The site on the nucleotide exchange factor GrpE from Desulfobulbaceae posed a problem of mixed chemistry. Its helices presented a long nonpolar surface, rich in leucine, valine and alanine and bordered by polar and charged side chains, many of them basic. A binder had to cover that surface while leaving the polar groups in contact with water or a suitable partner.

The target sequence was: MKKADSEQTPGLSLDGLQATMLEEFRGLRKTLRKQSQAVHALRDRLDAAPEVRLNEQNGEDLMRLASAFFHLDHALLDVTACSPRRRQAVALVWLQLEHLLDRNGIRMIREPGAAFDPRLHRVVLTRTPEARDSVVTEMLEPGFIEDGTVRQPARVILGPAREHEQQALEESSINKTDDEAP

The starting design, a 67-residue minibinder with three helices, was: MDRDEIVEYFVDLADEIFNMTGEQEEEFREEVEEEIDEYDDDEDPPDLLFSGFLVLIKFFIKHIQRR

Backbone model:
């Protein structure tokens, strides 16, 4: 029954754990302030230069940039057991990228949990083929919609809705998001 | 990933995205190095990666504005 998420005995070094937590809080404030300032500066720069949406090449470069962050975000979540601080930093970057995408008429398909839509999704794998309530459980590659036209479908893995619901529930308890699905 | 690996990760990524000239690549490398140098030596790599990506976004905006 008990999950083995503790690699050390309880109480091994409570004073050491407290010191590590204080160090992490100091780093959180410094890093979050710096990242927030950078995001606001980029947003101000975008607002002052409305011609950022210029031509087809710039739109393709922007979609490549957003895809690069999608993969970086995925790797960070898998590696670091993402703390609330790092989730907030990721959200700040997504806020900037999605603002830039929106100014260029581009919407990104990147969130799991949606019902399969063959216009938006290309299925790479279905984990439980007999399940009739399959949803997008993983995003392998993001998709993009430009002004209502699908430029690139997302590449996805389908799975049963109960498995995805369990994963979303765990993430919601961390984020304290409401229960409205995308 | 150490700091040099993080810098080269972003330089390679920017080159894939923007097809940079050699001058643009050096400019970008310097910007990433300068940003990463602002962090303490013991800062966690994920925070360096986030900050490096913010530099990449800034560089993208500059690249678009130059045309």
């Amino acid at each position: 029954m008990k999950k083995a998420d503790s690699e050390q005995t309880p109480g091994l070094s409570l004073d050491g754990l407290q010191a590590t937590m204080l160090e992490e809080f100091r780093g959180l404030r410094k890093t979050l302030r710096k990242q927030s300032q950078a995001v606001h500066a980029l947003r101000d720069r975008l607002d002052a230069a409305p011609e950022v949406r210029l031509n087809e090449q710039n739109g393709e470069d922007l979609m490549r940039l957003a895809s690069a962050f999608f993969h970086l975000d995925h790797a960070l979540l898998d590696v670091t057991a993402c703390s609330p601080r790092r989730r907030q930093a990721v959200a700040l970057v997504w806020l900037q990228l999605e603002h830039l995408l929106d100014r260029n008429g581009i919407r990104m398909i990147r969130e799991p949990g949606a019902a399969f839509d063959p216009r938006l999704h290309r299925v790479v794998l279905t984990r439980t083929p007999e399940a009739r309530d399959s949803v997008v459980t993983e995003m392998l590659e993001p998709g993009f919609i430009e002004d209502g036209t699908v430029r690139q479908p997302a590449r996805v893995i389908l799975g049963p809705a109960r498995e995805h619901e369990q994963q979303a529930l765990e993430e919601s308890s961390i984020n304290k998001t409401d229960d409205e699905a995308p | 990933m150490d700091r040099d690996e993080i810098v080269e990760y972003f330089v390679d990524l920017a080159d894939e995205i923007f097809n940079m000239t050699g001058e643009q690549e050096e400019e970008f490398r310097e910007e990433v190095e300068e940003e990463i140098d602002e962090y303490d030596d013991d800062e966690d790599p994920p925070d360096l990666l986030f900050s490096g990506f913010l530099v990449l976004i800034k560089f993208f905006i500059k690249h678009i504005q130059r045309r």

All structures and binding changes were computed predictions, and none was measured. Each substitution was made in the binder and compared with the baseline, the best design up to that point.

## Design 1: Phe53Tyr

Phe53Tyr, in helix 3, gave a far poorer predicted binder. The original ring lay against target Leu65, Ala68, Phe69 and Leu72, whereas the variant could not be placed reliably on the target. Tyrosine adds only a hydroxyl, so the likely cost was burying a polar group among nonpolar side chains.

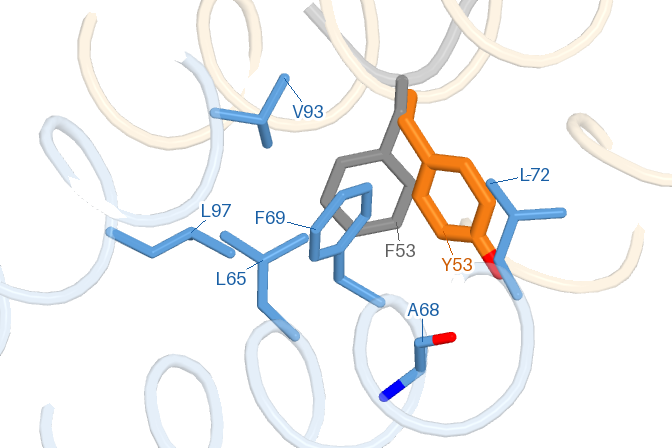
Phe53Tyr is superimposed on the earlier pose, with the old side chain in gray, the new one in orange and target residues, including Leu65, Ala68, Phe69 and Leu72, in blue. Each close-up shows one of several predicted models, with close polar atoms joined by dashes; the text goes by what most predictions agree on, which may be fewer bonds.

## Design 2: Ile57Val

Ile57Val, also in helix 3, produced a predicted loss. Isoleucine reached target Leu42, Leu65 and Leu97, but valine, one carbon smaller, retained only Leu42. Contacts elsewhere were both gained and lost, although the simplest inference was that valine left this leucine cluster underfilled.

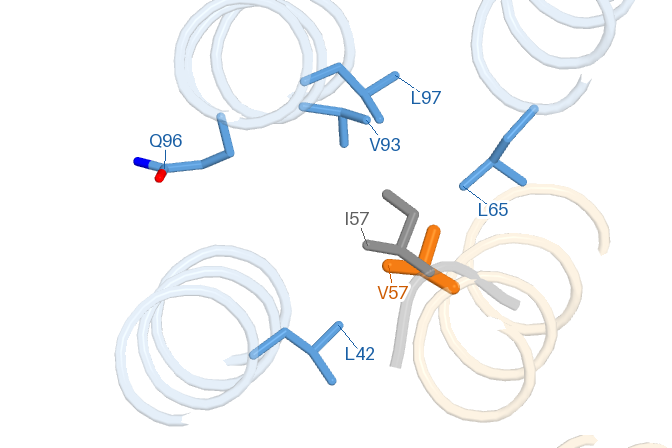
Ile57Val is shown with target Leu42, Leu65, Val93, Gln96 and Leu97.

## Design 3: Asp44Glu

Asp44Glu, in the loop before helix 3, caused a large predicted loss. Aspartate had formed a salt bridge with target Arg86, and the variant had no dependable binding pose. Because the charge was unchanged, the longer side chain may have fitted poorly in this setting.

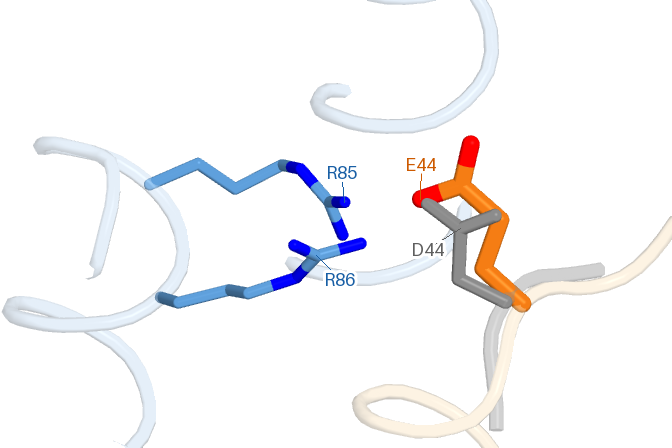
Asp44Glu is overlaid on the earlier pose beside target Arg85 and Arg86.

## Design 4: Glu16Leu

With Glu16Leu in helix 1, the design was a much poorer predicted binder. Glutamate only grazed target Arg64, yet its replacement left the binder's position uncertain. So slight a contact did not explain the result, though removing a charge near a basic residue or exposing a nonpolar side chain could have contributed.

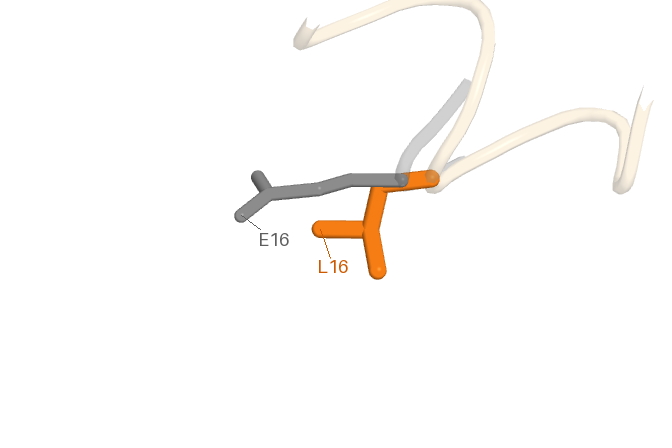
Glu16Leu is overlaid on the earlier pose, with no target residue near enough to draw.

## Design 5: Leu49Asp

Leu49Asp, in helix 3, led to a large predicted loss. Leucine had rested against target Leu72, and no reliable complex emerged with aspartate. A carboxylate is costly to remove from water, which probably made it a poor partner for this nonpolar patch.

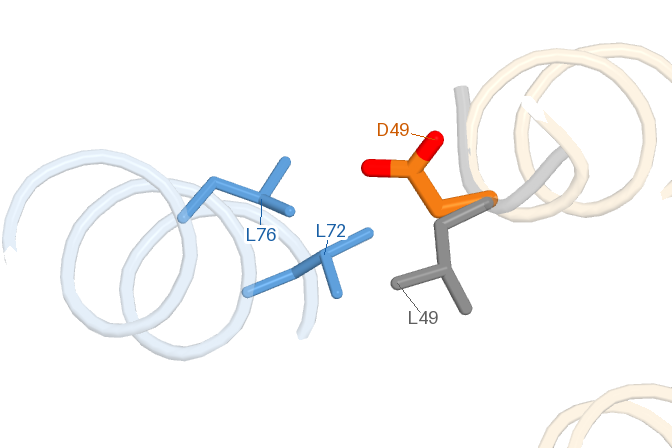
Leu49Asp is superimposed on the earlier pose near target Leu72 and Leu76.

## Design 6: Leu13Phe

Leu13Phe, in helix 1, made a far poorer predicted binder. Both side chains touched target Ala68, but binder Ile17 lost contact with target Leu65, binder Ile61 parted from target Arg45, and the salt bridge from binder Glu38 to target Lys34 disappeared. The larger ring gained no new partner and may have shifted the binder's seating.

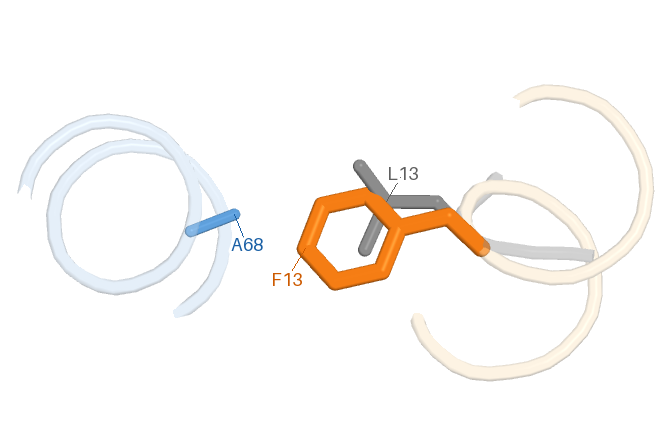
Leu13Phe is shown against target Ala68.

## Design 7: Leu56Ile

Leu56Ile, in helix 3, resulted in a large predicted loss. Leucine had contacted target Leu65, whereas isoleucine made no consistent target contact and the binder adopted a different pose. The two residues are isomers, which suggested that this position depended on shape as well as nonpolar character.

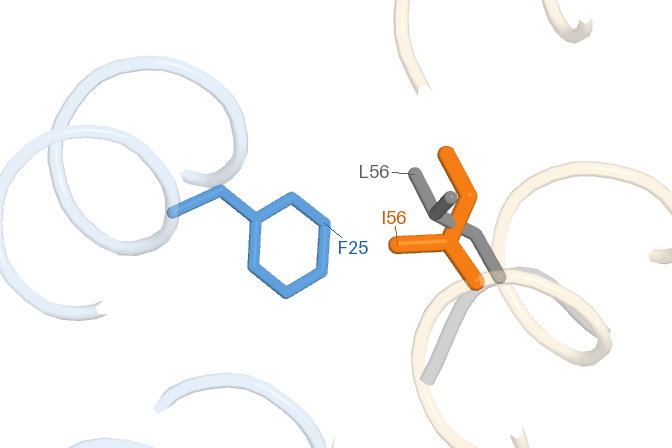
Leu56Ile is shown near target Phe25, with the old binder superimposed on the new pose.

## Design 8: Asp47Glu

Asp47Glu, near the start of helix 3, gave a better predicted binder and was carried forward. Aspartate had touched target Thr31 and paired with target Arg85. Glutamate kept the Thr31 contact, formed its salt bridge with target Arg86 instead and added a backbone hydrogen bond with target Gln35. Binder Ser51 also gained a hydrogen bond to Gln35, while binder Asp44 lost its bridge to Arg86. The extra reach may have allowed a more favorable polar network at this edge of the site.

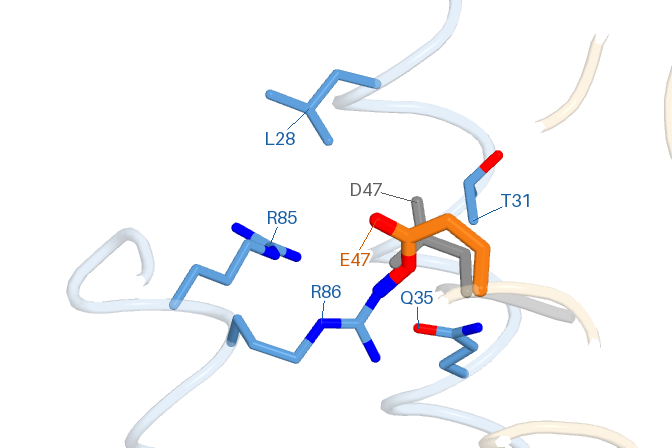
Asp47Glu is shown with target Leu28, Thr31, Gln35, Arg85 and Arg86.

## Design 9: Phe53Tyr

Phe53Tyr, made on the baseline containing Glu47, produced a large predicted loss. Phenylalanine still lay among target Leu65, Ala68, Phe69 and Leu72, and the tyrosine variant again lacked a trustworthy pose. The rearranged polar contacts apparently did not offset the cost of the hydroxyl.

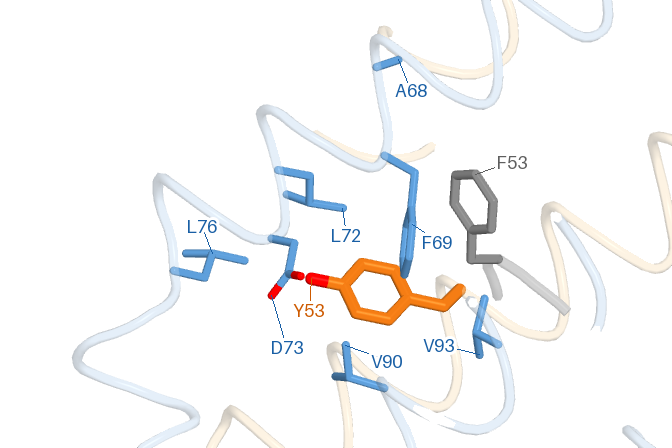
Phe53Tyr is shown with target residues including Ala68, Phe69, Leu72 and Asp73.

## Design 10: Phe50Ile

Phe50Ile, in helix 3, brought a predicted gain and joined Asp47Glu in the baseline. Phenylalanine had contacted target Gln35, Val39, Phe69, Ala89, Val90 and Val93. Isoleucine kept Ala89 and Val90 and added target Leu76. Elsewhere, binder Tyr9 met target Leu72, binder Glu47 settled against target Arg85, and binder Asp44 recovered its bridge to target Arg86. A salt bridge between binder Glu35 and target Lys34 was lost, as was the contact of binder Ile57 with target Leu65. The smaller side chain touched less of the target, but it may have let its neighbors seat better.

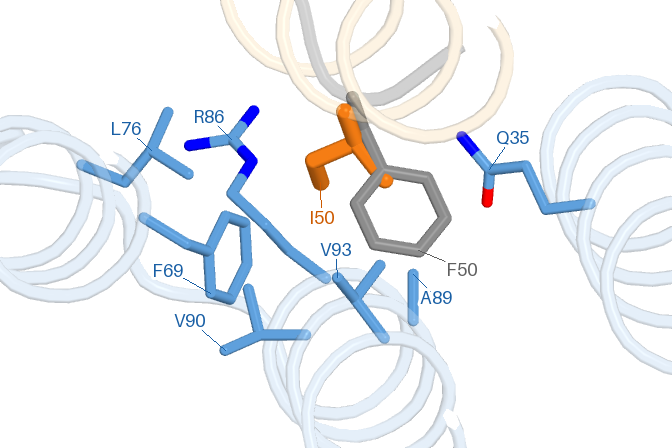
Phe50Ile is shown with target residues including Phe69, Leu76, Ala89 and Val90.

## Design 11: Phe53Tyr

Phe53Tyr, now combined with Glu47 and Ile50, yielded a far poorer predicted binder. This time tyrosine kept the ring's contacts with target Leu65, Ala68, Phe69, Leu72 and Leu97, reached target Val93 and hydrogen-bonded to the Leu65 backbone. Binder Ile61 and Gln65, however, no longer lay against target Arg45. The new bond probably did not repay the burial of the hydroxyl, consistent with the losses on both earlier baselines.

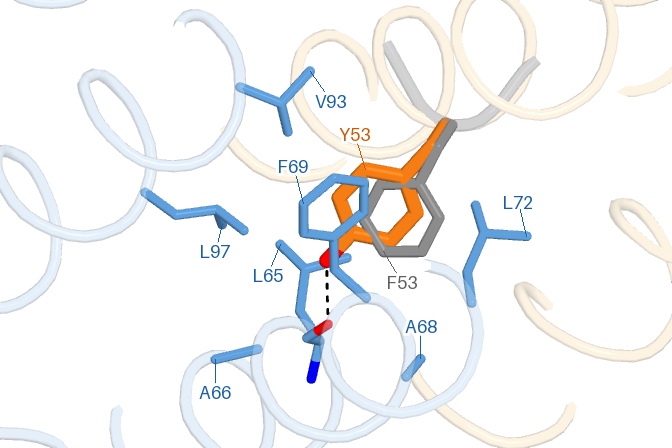
Phe53Tyr is shown among target residues including Leu65, Phe69, Leu72, Val93 and Leu97.

## Design 12: Asp15Asn

Asp15Asn, in helix 1, left predicted binding essentially unchanged and was not retained. Neither residue made a persistent target contact, which probably explained why the charge was dispensable. The salt bridge between binder Glu35 and target Lys34 returned without evident benefit.

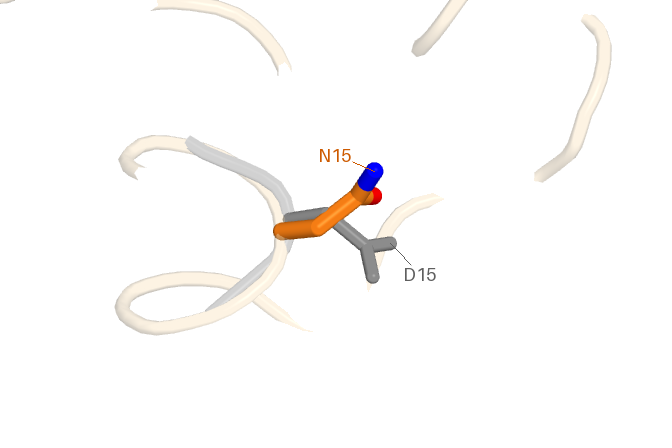
Asp15Asn is shown with no target residue close enough to draw.

## Design 13: Asp44Gln

Asp44Gln made no appreciable difference to predicted binding, and the baseline stood. The loop lost its salt bridge to target Arg86, and glutamine found no stable partner on the target. That bridge therefore appeared dispensable here, perhaps because binder Glu47 also paired with Arg86.

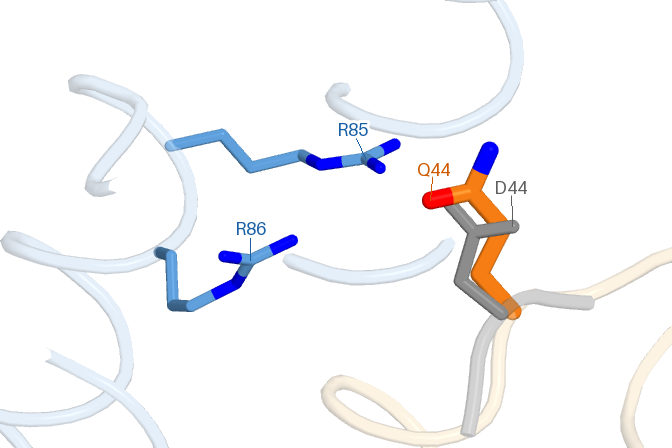
Asp44Gln is shown beside target Arg85 and Arg86.

## Design 14: Phe53Leu

Phe53Leu incurred a large predicted loss. Leucine kept contact with target Phe69 and Leu72 but not with target Leu65, Ala68 or Leu97. Among other shifts, binder Ile57 exchanged target Leu97 for Leu65, and binder Glu47 lost its bridge to target Arg85. Together with the tyrosine results, this suggested a pocket suited to a full aromatic ring without a polar tip.

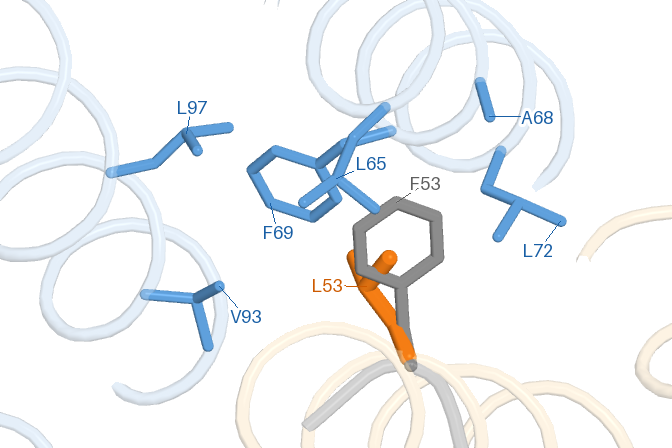
Phe53Leu is shown with target Leu65, Ala68, Phe69, Leu72, Val93 and Leu97.

## Design 15: Asp44Tyr

The Asp44Tyr design was a poorer predicted binder. Like glutamine, tyrosine gave up the bridge to target Arg86 and made no lasting target contact, so the missing bridge alone was an unlikely cause. In addition, binder Tyr9 and Tyr39 separated from target Leu72 and Lys34, respectively, and binder Glu43 lost its hydrogen bond to target Thr31. The bulky ring may have disturbed the loop.

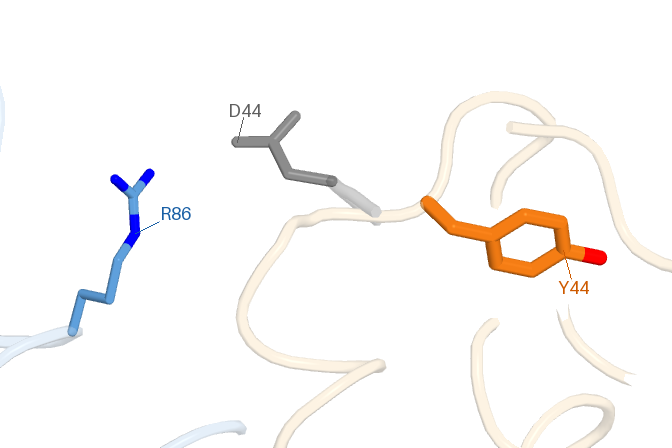
Asp44Tyr is shown next to target Arg86.

## Design 16: Glu47Gln

With Glu47Gln, predicted binding stayed about level, and the baseline kept glutamate. Glutamate had engaged target Thr31 and Gln35 and formed salt bridges with target Arg85 and Arg86, whereas glutamine only brushed Arg85. The backbone hydrogen bond between binder Ile17 and target Arg64 was also lost. The contacts did not account for this tolerance. Since glutamine matches glutamate in length, the earlier gain over aspartate may have owed more to size than to ion pairing.

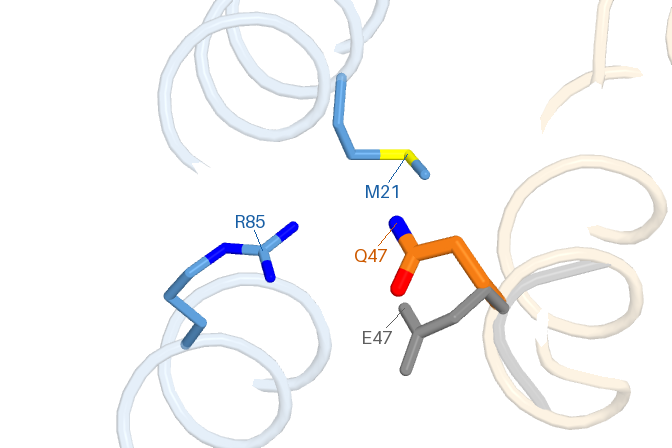
Glu47Gln is shown near target Met21 and Arg85, with the old binder overlaid on the new pose.

## Design 17: Ile64Leu

Ile64Leu, near the end of helix 3, was neutral for predicted binding and was not carried forward. Isoleucine had nestled against target Val52, Leu54 and Asn58, while leucine made only marginal contact with Asn58. Binder Glu47 also parted from target Arg85, and binder Gln65 no longer rested on target Arg45. The contacts did not explain the lack of a penalty, although this end of the helix may have contributed little.

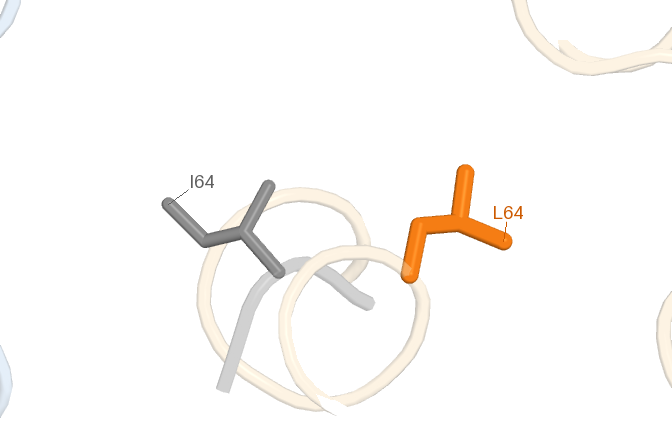
Ile64Leu is shown with the old binder overlaid on the new pose and no target residue within drawing distance.

## Design 18: Leu56Phe

Leu56Phe gave a much poorer predicted binder. The ring preserved leucine's contact with target Leu65, but binder Ile17 lost both its own Leu65 contact and its backbone hydrogen bond with target Arg64. Binder Leu54 also left target Gln35, and a new salt bridge from binder Arg67 to target Asp61 did not compensate. Taken with Leu56Ile, the result suggested a close fit that was sensitive to both branching and bulk.

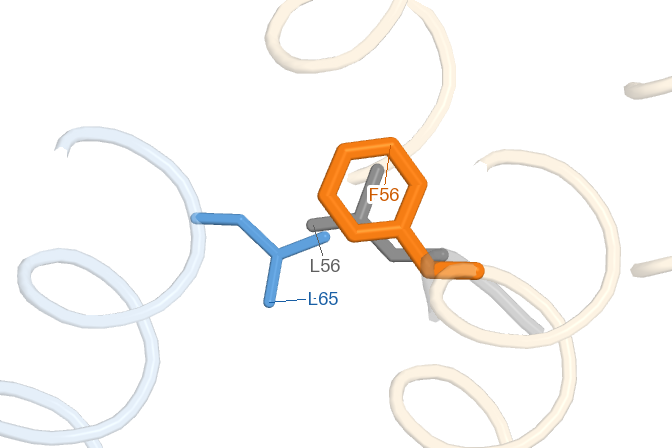
Leu56Phe is shown against target Leu65.

## The resulting design and the preferences of the site

The best design overall was design 10, Asp47Glu/Phe50Ile, a far better predicted binder than the start, with a confidently modelled interface.

Its sequence was: MDRDEIVEYFVDLADEIFNMTGEQEEEFREEVEEEIDEYDDDEDPPELLISGFLVLIKFFIKHIQRR

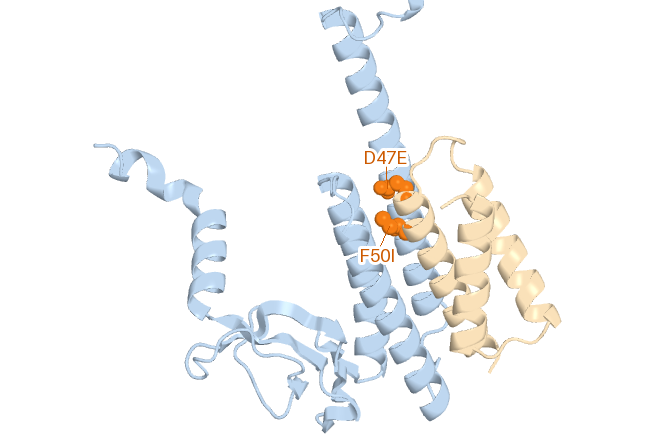
The whole final complex is shown with the target in pale blue, the binder in pale orange and the Asp47Glu/Phe50Ile side chains as orange spheres.

The predictions favored a closely fitted nonpolar face on binder helix 3. At its center, position 53 called for phenylalanine against target Leu65, Ala68, Phe69, Leu72 and Leu97. Around it, leucine was preferred at binder positions 49 and 56, isoleucine over valine at 57, and isoleucine over phenylalanine at 50. Binder Leu54, Phe60 and Ile61 extended this face but were not varied. Helix 1 supported it from the side, where Leu13 and Glu16 were each preferred to the replacement tried.

Beside target Arg85 and Arg86, the predictions favored polar side chains of suitable size more than any particular salt bridge. Binder position 47 did better with glutamate than with aspartate and tolerated glutamine. Position 44 accepted aspartate or glutamine, but not tyrosine or, on the starting design, glutamate. Binder positions 15 and 64 tolerated conservative substitutions.

The changes to avoid were a hydroxyl or charge on the nonpolar face, smaller side chains at binder positions 53 and 57, aromatic bulk at 13, 44 and 56, and altered branching at 56. Additional contacts alone were no assurance of a predicted gain.